The target is a DUF1694 domain-containing protein from Eubacteriales.

Target sequence: MSKSELEKALERGIYGAPELRREEIKKNLGCFRERVLKALTKKQILEPGTYKEILDAILDPRAKRLVITNDVQLSFAMDYINLAHKNKVEFTLVDGHDYSGDIGLVVVSDTAVDIENIFVTQGSS

Starting binder sequence: QPFGSRPATLKGQYEQIKDFILDLDEESKKISEKYAKYFKEQIKKTDGNLKKIEKVLIEVNRVMN

Backbone model:
Amino acid sequence: MSKSELEKALERGIYGAPELRREEIKKNLGCFRERVLKALTKKQILEPGTYKEILDAILDPRAKRLVITNDVQLSFAMDYINLAHKNKVEFTLVDGHDYSGDIGLVVVSDTAVDIENIFVTQGSS
Amino acid sequence: QPFGSRPATLKGQYEQIKDFILDLDEESKKISEKYAKYFKEQIKKTDGNLKKIEKVLIEVNRVMN
């Protein structure tokens, strides 16, 4: 197995290494990757409007929490927070300096959902 | 593609957060009157400052769970 293939397997946490689990959690705002229903990048949070894919994730019966980084001003996330609250999904703010990567918010479950693609594809039209 | 609109001004963003806290306040009146007074007093202390009311929302959410 090449170093690249080993690194990919370790990034997915397939072998259960504690360091790789910790890195995956840091990339997902302190959440297990397998519990993430949908994610937005910090840049996407700053965009005008509200991504429908996040509403769809909040409406999923498995959704339990909306987790948001404080790296993004809270006012930019208020529409997502409102949607979560109206649908009995609580929000949690986490300190961005404890985390890494581009993800700025996630909708998560209490259980594994194993969604392969958690990112929103940006529409051009 | 994103849908809807977000308030474009600092005042609009402040008002959105204030309204959210007031919605929580209405829920809390069903539980305890002390929360109703607490939320309103915290909002008054922000004096229209967006960063201050953002901090109030974080604290109120922690208190409510």

All structures and binding changes described here are computed predictions, not measurements.

## Trial 1: S5H, R6Q

In the S5H/R6Q variant, the predicted interaction with the target is weakened. The binder's N-terminal loop gains a ring and loses a positive charge, but neither version docks reliably, so contacts cannot explain the result. The starting binder remains the working design, the best so far.

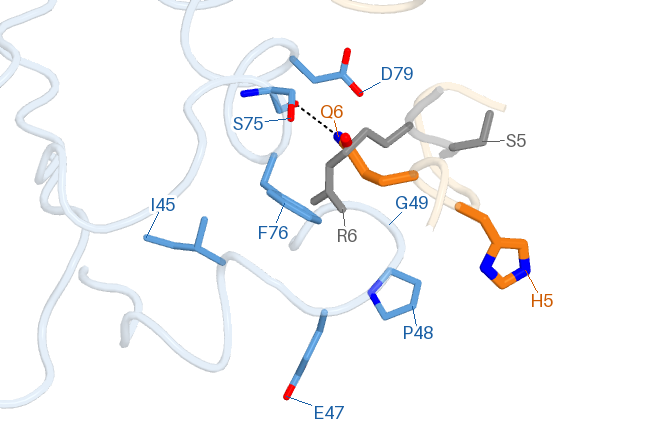
S5H and R6Q, with old side chains in gray, new ones in orange, and target residues including Glu47, Phe76 and Asp79 in blue. Throughout, dashed lines are the polar contacts of just the one model drawn; the discussion ignores those that don't recur across predictions.

## Trial 2: Q1N, R6N, E27G

The Q1N/R6N/E27G variant is thought to be less able to bind the target. Two loop side chains shorten, and helix 1 takes a glycine, which may loosen it. There is still no dependable binding mode to interpret, and the mutations are dropped.

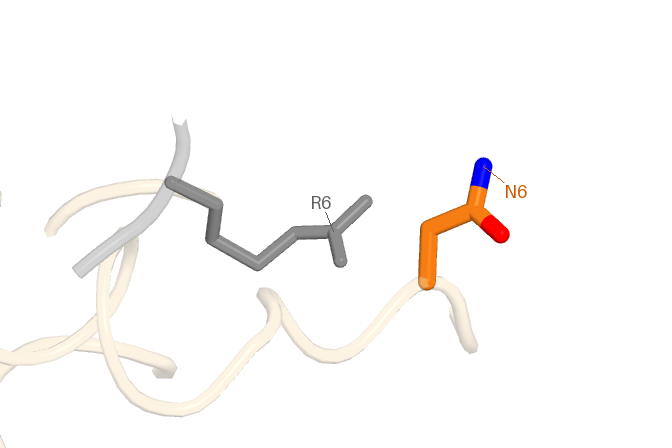
R6N, with the old binder laid onto the new pose and no target residue close enough to draw.

## Trial 3: E27Q, L57I

With E27Q and L57I, the binder likely ranks below the working design. Helix 1 loses a charge and helix 3 gains a β-branched side chain. Placement on the target stays uncertain, leaving the cause open, and neither mutation is kept.

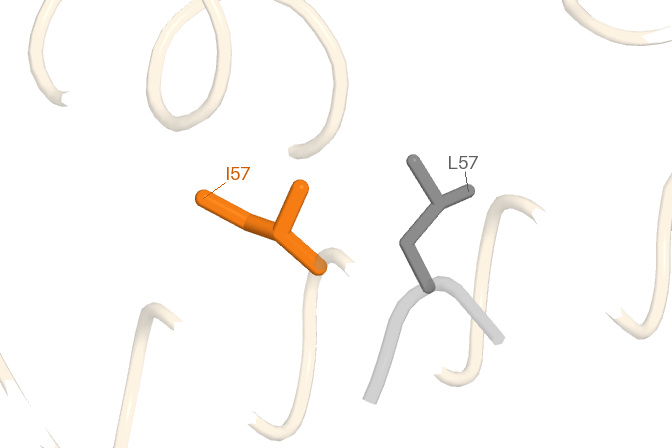
L57I, with the old binder laid onto the new pose and no target residue in range.

## Trial 4: F3S, N65Q

With F3S and N65Q in place, the binder is predicted to outperform the working design, and replaces it. A defined binding mode appears: binder Ser3 forms a backbone-to-backbone hydrogen bond with target Thr50, while binder Gln65 bonds to the strand backbone at target Phe91. A small serine may let the two loops approach, and glutamine may supply extra reach, but their contributions cannot be separated.

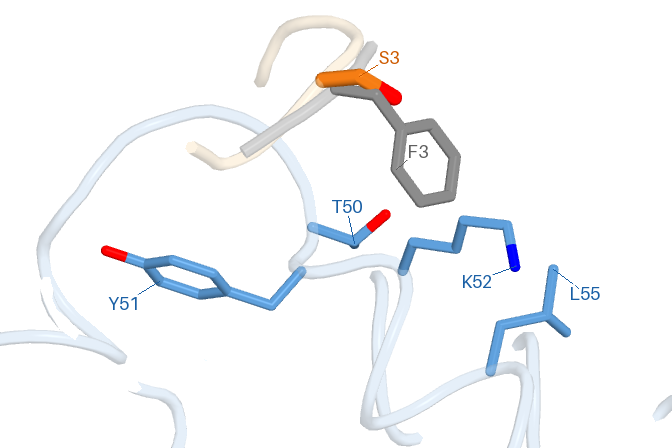
F3S beside target Thr50, Tyr51, Lys52 and Leu55.

## Trial 5: R6M, E27D

In the R6M/E27D variant, the modelled interaction is greatly weakened, and the pair is rejected. Binder Arg6 normally lies against target Pro48 and Phe76 and hydrogen-bonds to the backbone of Ile45, Leu46 and Glu47, while binder Glu27 bonds to target His85. The variant has no reliable placement, perhaps because methionine cannot donate arginine's hydrogen bonds and aspartate has less reach.

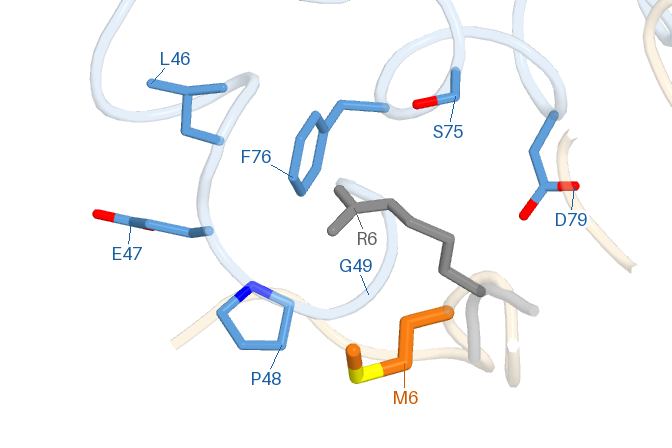
R6M near target Leu46, Glu47, Pro48 and Phe76.

## Trial 6: Q1K, G4A, I58L

Q1K, G4A and I58L are thought to leave the binder much less able to bind, and are dropped. Beforehand, binder Gln1 grazes target Tyr51, binder Gly4 grazes Pro48 and Gly49, and Ile58 in helix 3 rests on target Leu93. Docking now becomes uncertain, which could reflect a less flexible loop or altered hydrophobic packing.

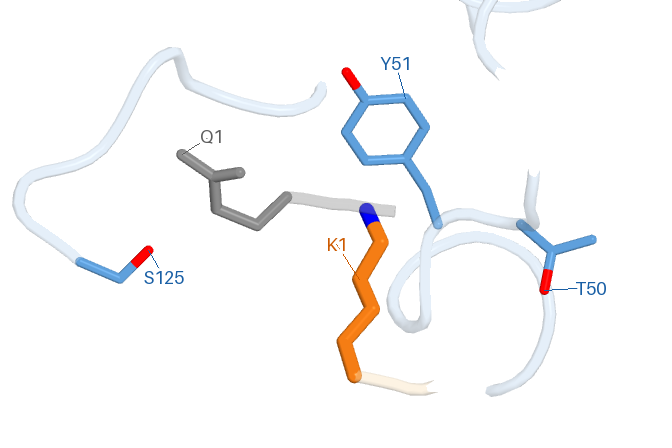
Q1K, with the variant laid onto the earlier pose, near target Thr50, Tyr51 and Ser125.

## Trial 7: G4F, Q13Y

With G4F and Q13Y, the binder likely ranks far below the working design, which stands. Large rings replace binder Gly4, at the edge of the target's Pro48–Gly49 loop, and Gln13, which meets target Ser75 from helix 1. No clear binding mode survives, so either site may be a poor fit for an aromatic.

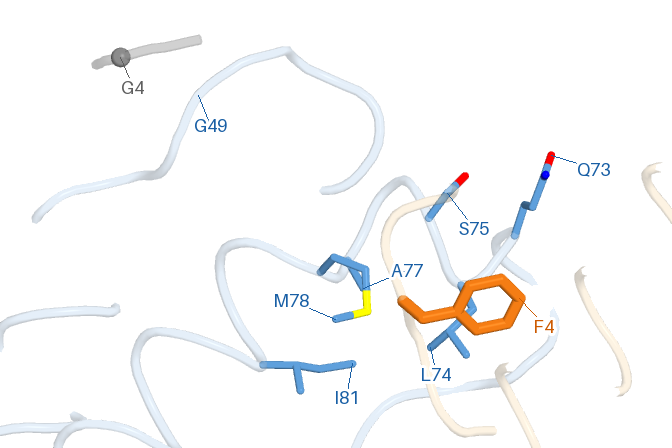
G4F, with the variant laid onto the earlier pose, near target Gly49, Leu74, Ser75 and Met78.

## Trial 8: F20V, L24Y, N61P

With F20V, L24Y and N61P in place, the binder is expected to underperform the working design by a wide margin. In helix 1, Phe20 sits among target Met78, Ile81, Asn82, His85 and Phe91, and Leu24 brushes target His85. Binder Asn61 bonds to the target's Phe91 backbone. The variant loses its defined placement and is discarded. Valine probably underfills this largely hydrophobic patch, while proline lacks the side-chain amide and may distort helix 3.

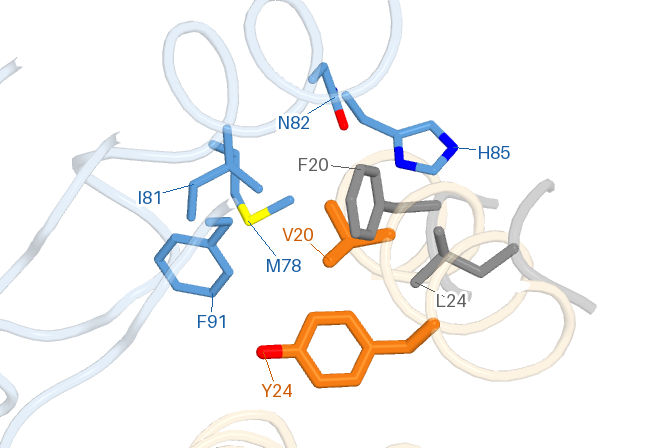
F20V and L24Y against target Met78, Ile81, Asn82, His85 and Phe91.

## Trial 9: Q16F, I17M

In the Q16F/I17M variant, the computed interaction is much weaker, and the working design stands. In helix 1, Gln16 lies on target Met78 and hydrogen-bonds to Asp79, while binder Ile17 touches target Ser75 and Met78. The variant cannot be placed with confidence. Phenylalanine's inability to bond to the aspartate is one possible cause.

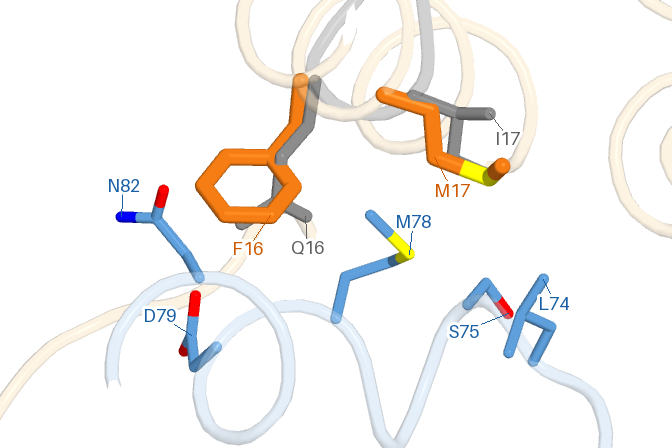
Q16F and I17M near target Leu74, Ser75, Met78 and Asp79.

## Trial 10: Q16Y, D23E

The Q16Y/D23E variant is thought to be far better able to bind, and becomes the working design. Binder Tyr16 retains glutamine's contacts with target Met78 and Asp79, plausibly offering a broader packing surface while its hydroxyl supplies the hydrogen bond. Binder Glu23 just reaches target Asn82, whereas Asp23 had no lasting contact.

Elsewhere, binder Ser3 adds a bond to target Thr50, Leu24 meets target Phe91, and Arg6 trades a backbone bond from target Leu46 to Phe76. Helix 3 gives up contacts with target Gln73 and Leu74. Neither mutation can be credited alone.

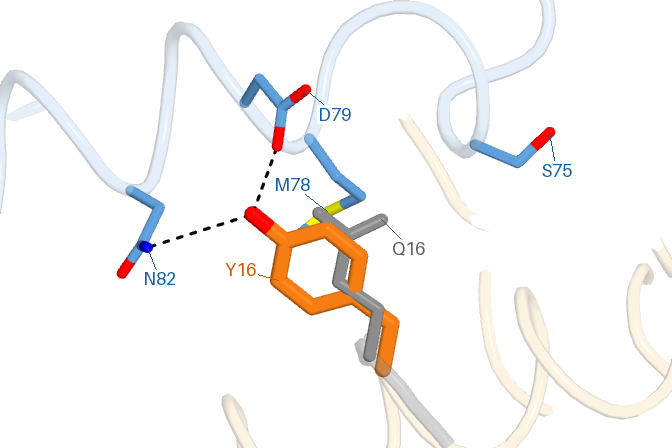
Q16Y beside target Ser75, Met78, Asp79 and Asn82.

## Trial 11: I17M, K18R

With I17M and K18R, the binder likely ranks far below the working design, and is set aside. Binder Met17 adds target Leu74 to isoleucine's contacts, and position 18 stays off the interface. Binder Asn61 picks up target Thr92, but Gln65 loses its hydrogen bond to target Arg65. These modest shifts do not readily explain so large a drop.

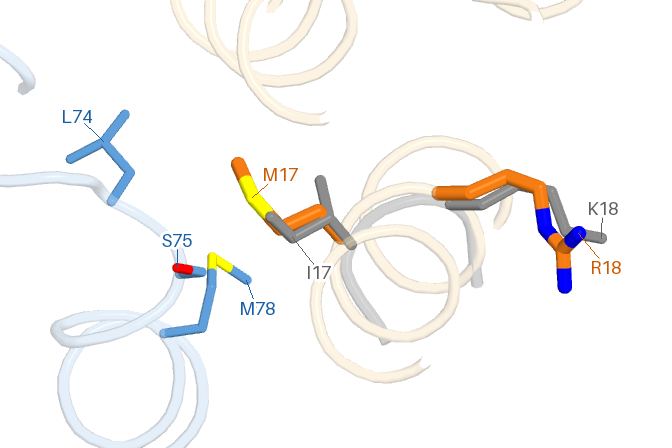
I17M and K18R with target Leu74, Ser75 and Met78.

## Trial 12: G4P, D47G, N49D

With G4P, D47G and N49D in place, the binder is predicted to fall far short of the working design, which stays. Loop positions 47 and 49 have no stable target contact before or after. Position 4 moves from grazing target Gly49 to grazing Asp79, and binder Pro2 leaves target Gly49, Thr50 and Tyr51. The new proline may redirect the N-terminus, at a cost that added contacts from binder Arg6 and Glu54 do not repay.

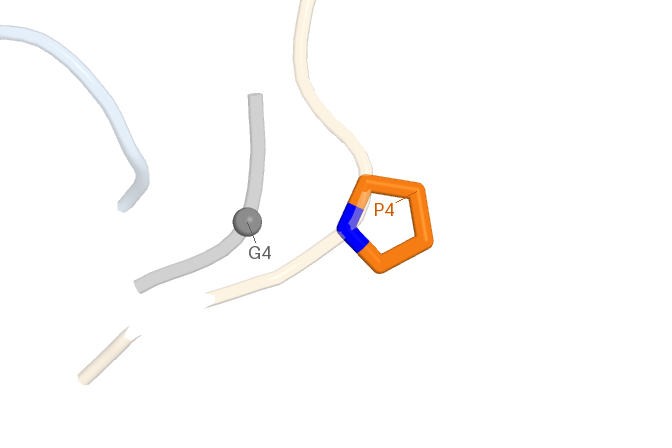
G4P, with the old binder laid onto the new pose and no target residue near enough to show.

## Trial 13: E41K, I53L

In the E41K/I53L variant, the predicted interaction is sharply weakened, and both mutations are dropped. Neither site, in helices 2 and 3 respectively, holds a target contact in either version. Yet binder Arg6, Leu57 and Gln65 lose interactions with target Phe76, Phe91 and Arg65 respectively, suggesting an indirect effect through the binder's fold.

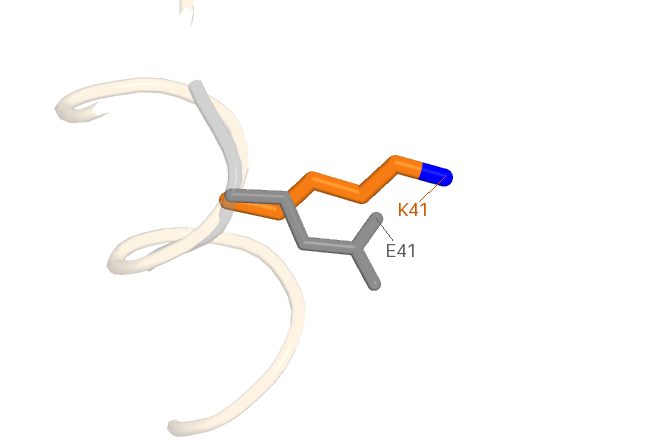
E41K, with no target residue close enough to draw.

## Trial 14: G4P, N61S

G4P and N61S are thought to leave the binder far less able to bind, and are not kept. Binder Asn61 nestles against target Phe91 and Leu93 and bonds to both backbones, while Gly4 skims target Gly49. The variant docks unreliably. Serine may be too short to bridge the strand, though G4P, shared with trial 12, could also be responsible.

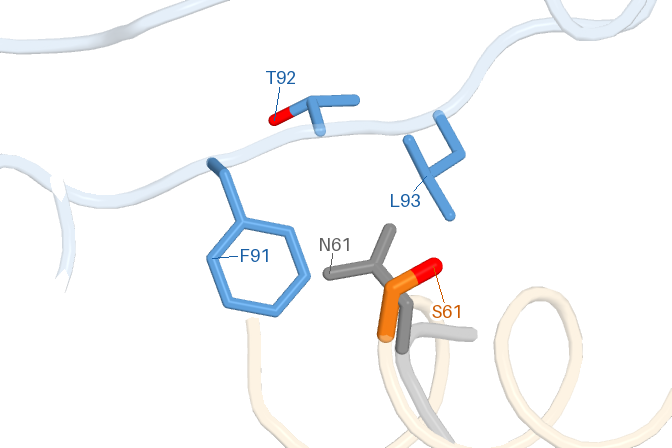
N61S beside target Phe91, Thr92 and Leu93.

## Trial 15: I17M, D25L, K40R

With I17M, D25L and K40R, the binder likely ranks far above the working design, and all three carry forward. Flexible Met17 again reaches target Leu74 as well as Ser75 and Met78, while binder Leu57 leaves Met78. Positions 25 and 40, in helices 1 and 2, remain off the interface. Because I17M also appears in trials 9 and 11, its extra contact cannot by itself explain the gain. The accompanying mutations evidently matter, perhaps through the fold.

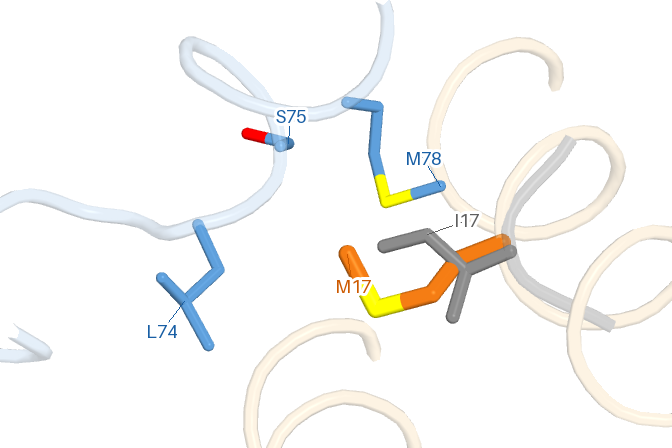
I17M against target Leu74, Ser75 and Met78.

## Trial 16: S3N, S5G, N49D

With S3N, S5G and N49D in place, the binder is expected to roughly match the working design, which is retained. Binder position 3 loses its bonds to target Thr50, while Gly5 makes a backbone hydrogen bond to target Asp79, which Ser5 only brushed. These loop changes may offset each other. Position 49 still has no steady partner on the target.

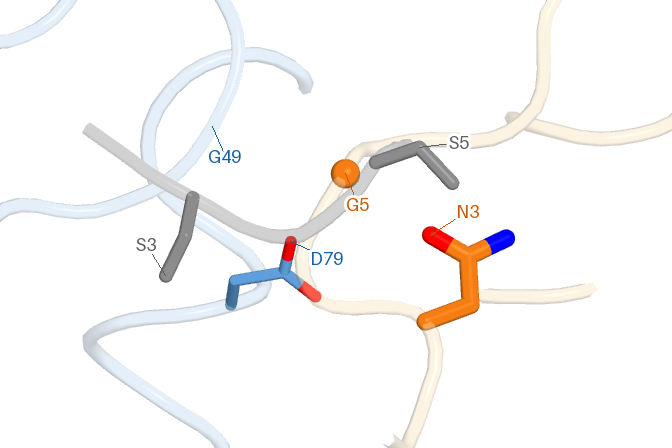
S3N and S5G, with the old binder laid onto the new pose, near target Gly49 and Asp79.

## Trial 17: E27Y, Q65R

In the E27Y/Q65R variant, the modelled interaction is greatly weakened, and the pair is rejected. Binder Glu27 normally bonds to target His85, and the terminal Gln65 bonds to target Arg65, Thr92 and the Phe91 backbone. Placement becomes uncertain. The new arginine may repel target Arg65, and tyrosine may suit the histidine less well than a carboxylate does.

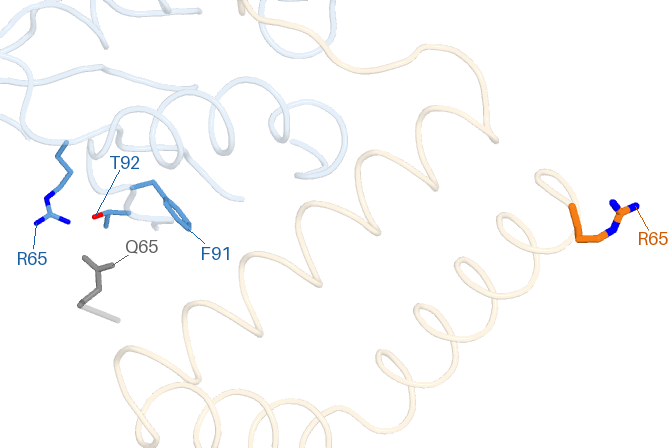
Q65R, with the variant laid onto the earlier pose, near target Arg65, Phe91 and Thr92.

## Trial 18: Y16Q, Q65N

Y16Q and Q65N, both reversions, are thought to leave the binder less able to bind, and are dropped. Binder Gln16 keeps the contacts with target Met78 and Asp79, though without a ring. Binder Asn65 still bonds to target Arg65 and Thr92 but loses the Phe91 backbone bond and the packing against Thr92. Either smaller side chain could account for the decline.

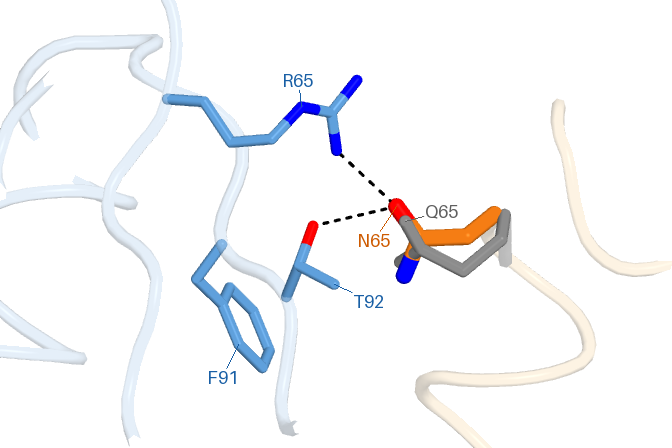
Q65N beside target Arg65, Phe91 and Thr92.

## The resulting design

The best design comes from trial 15 and carries F3S, Q16Y, I17M, D23E, D25L, K40R and N65Q. It has a confidently modelled interface and is predicted to bind far better than the starting binder.

Final sequence: QPSGSRPATLKGQYEYMKDFILELLEESKKISEKYAKYFREQIKKTDGNLKKIEKVLIEVNRVMQ

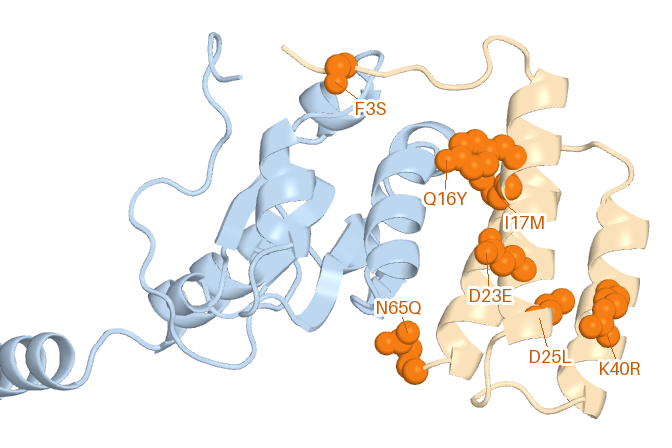
The final complex, with the target in pale blue, the binder in pale orange and side chains that differ from the start as orange spheres.

## What this target wants

The predictions favor a hydrophobic face on helix 1, with Met17, Phe20 and Leu24 covering target Leu74, Met78, Ile81, His85 and Phe91. Hydrogen bonds border it: binder Gln13 to target Ser75, Tyr16 to target Asp79, and Glu27 to target His85. On helix 3, aliphatic Leu57 and Ile58 meet target Leu93 and Leu74.

They also favor polar groups that reach the target's backbone. Binder Ser3 and Arg6 hold the region from target Ile45 to Thr50, while the amides of binder Asn61 and Gln65 engage the target's Phe91–Leu93 strand.

Every trial combines mutations, so single-site preferences remain inferences. On that footing, the predictions favor keeping binder Gly4 and Arg6, and avoiding a small residue at 20, a ring without a hydrogen-bond donor at 16, loss of the amide at 61, or a positive charge at 65.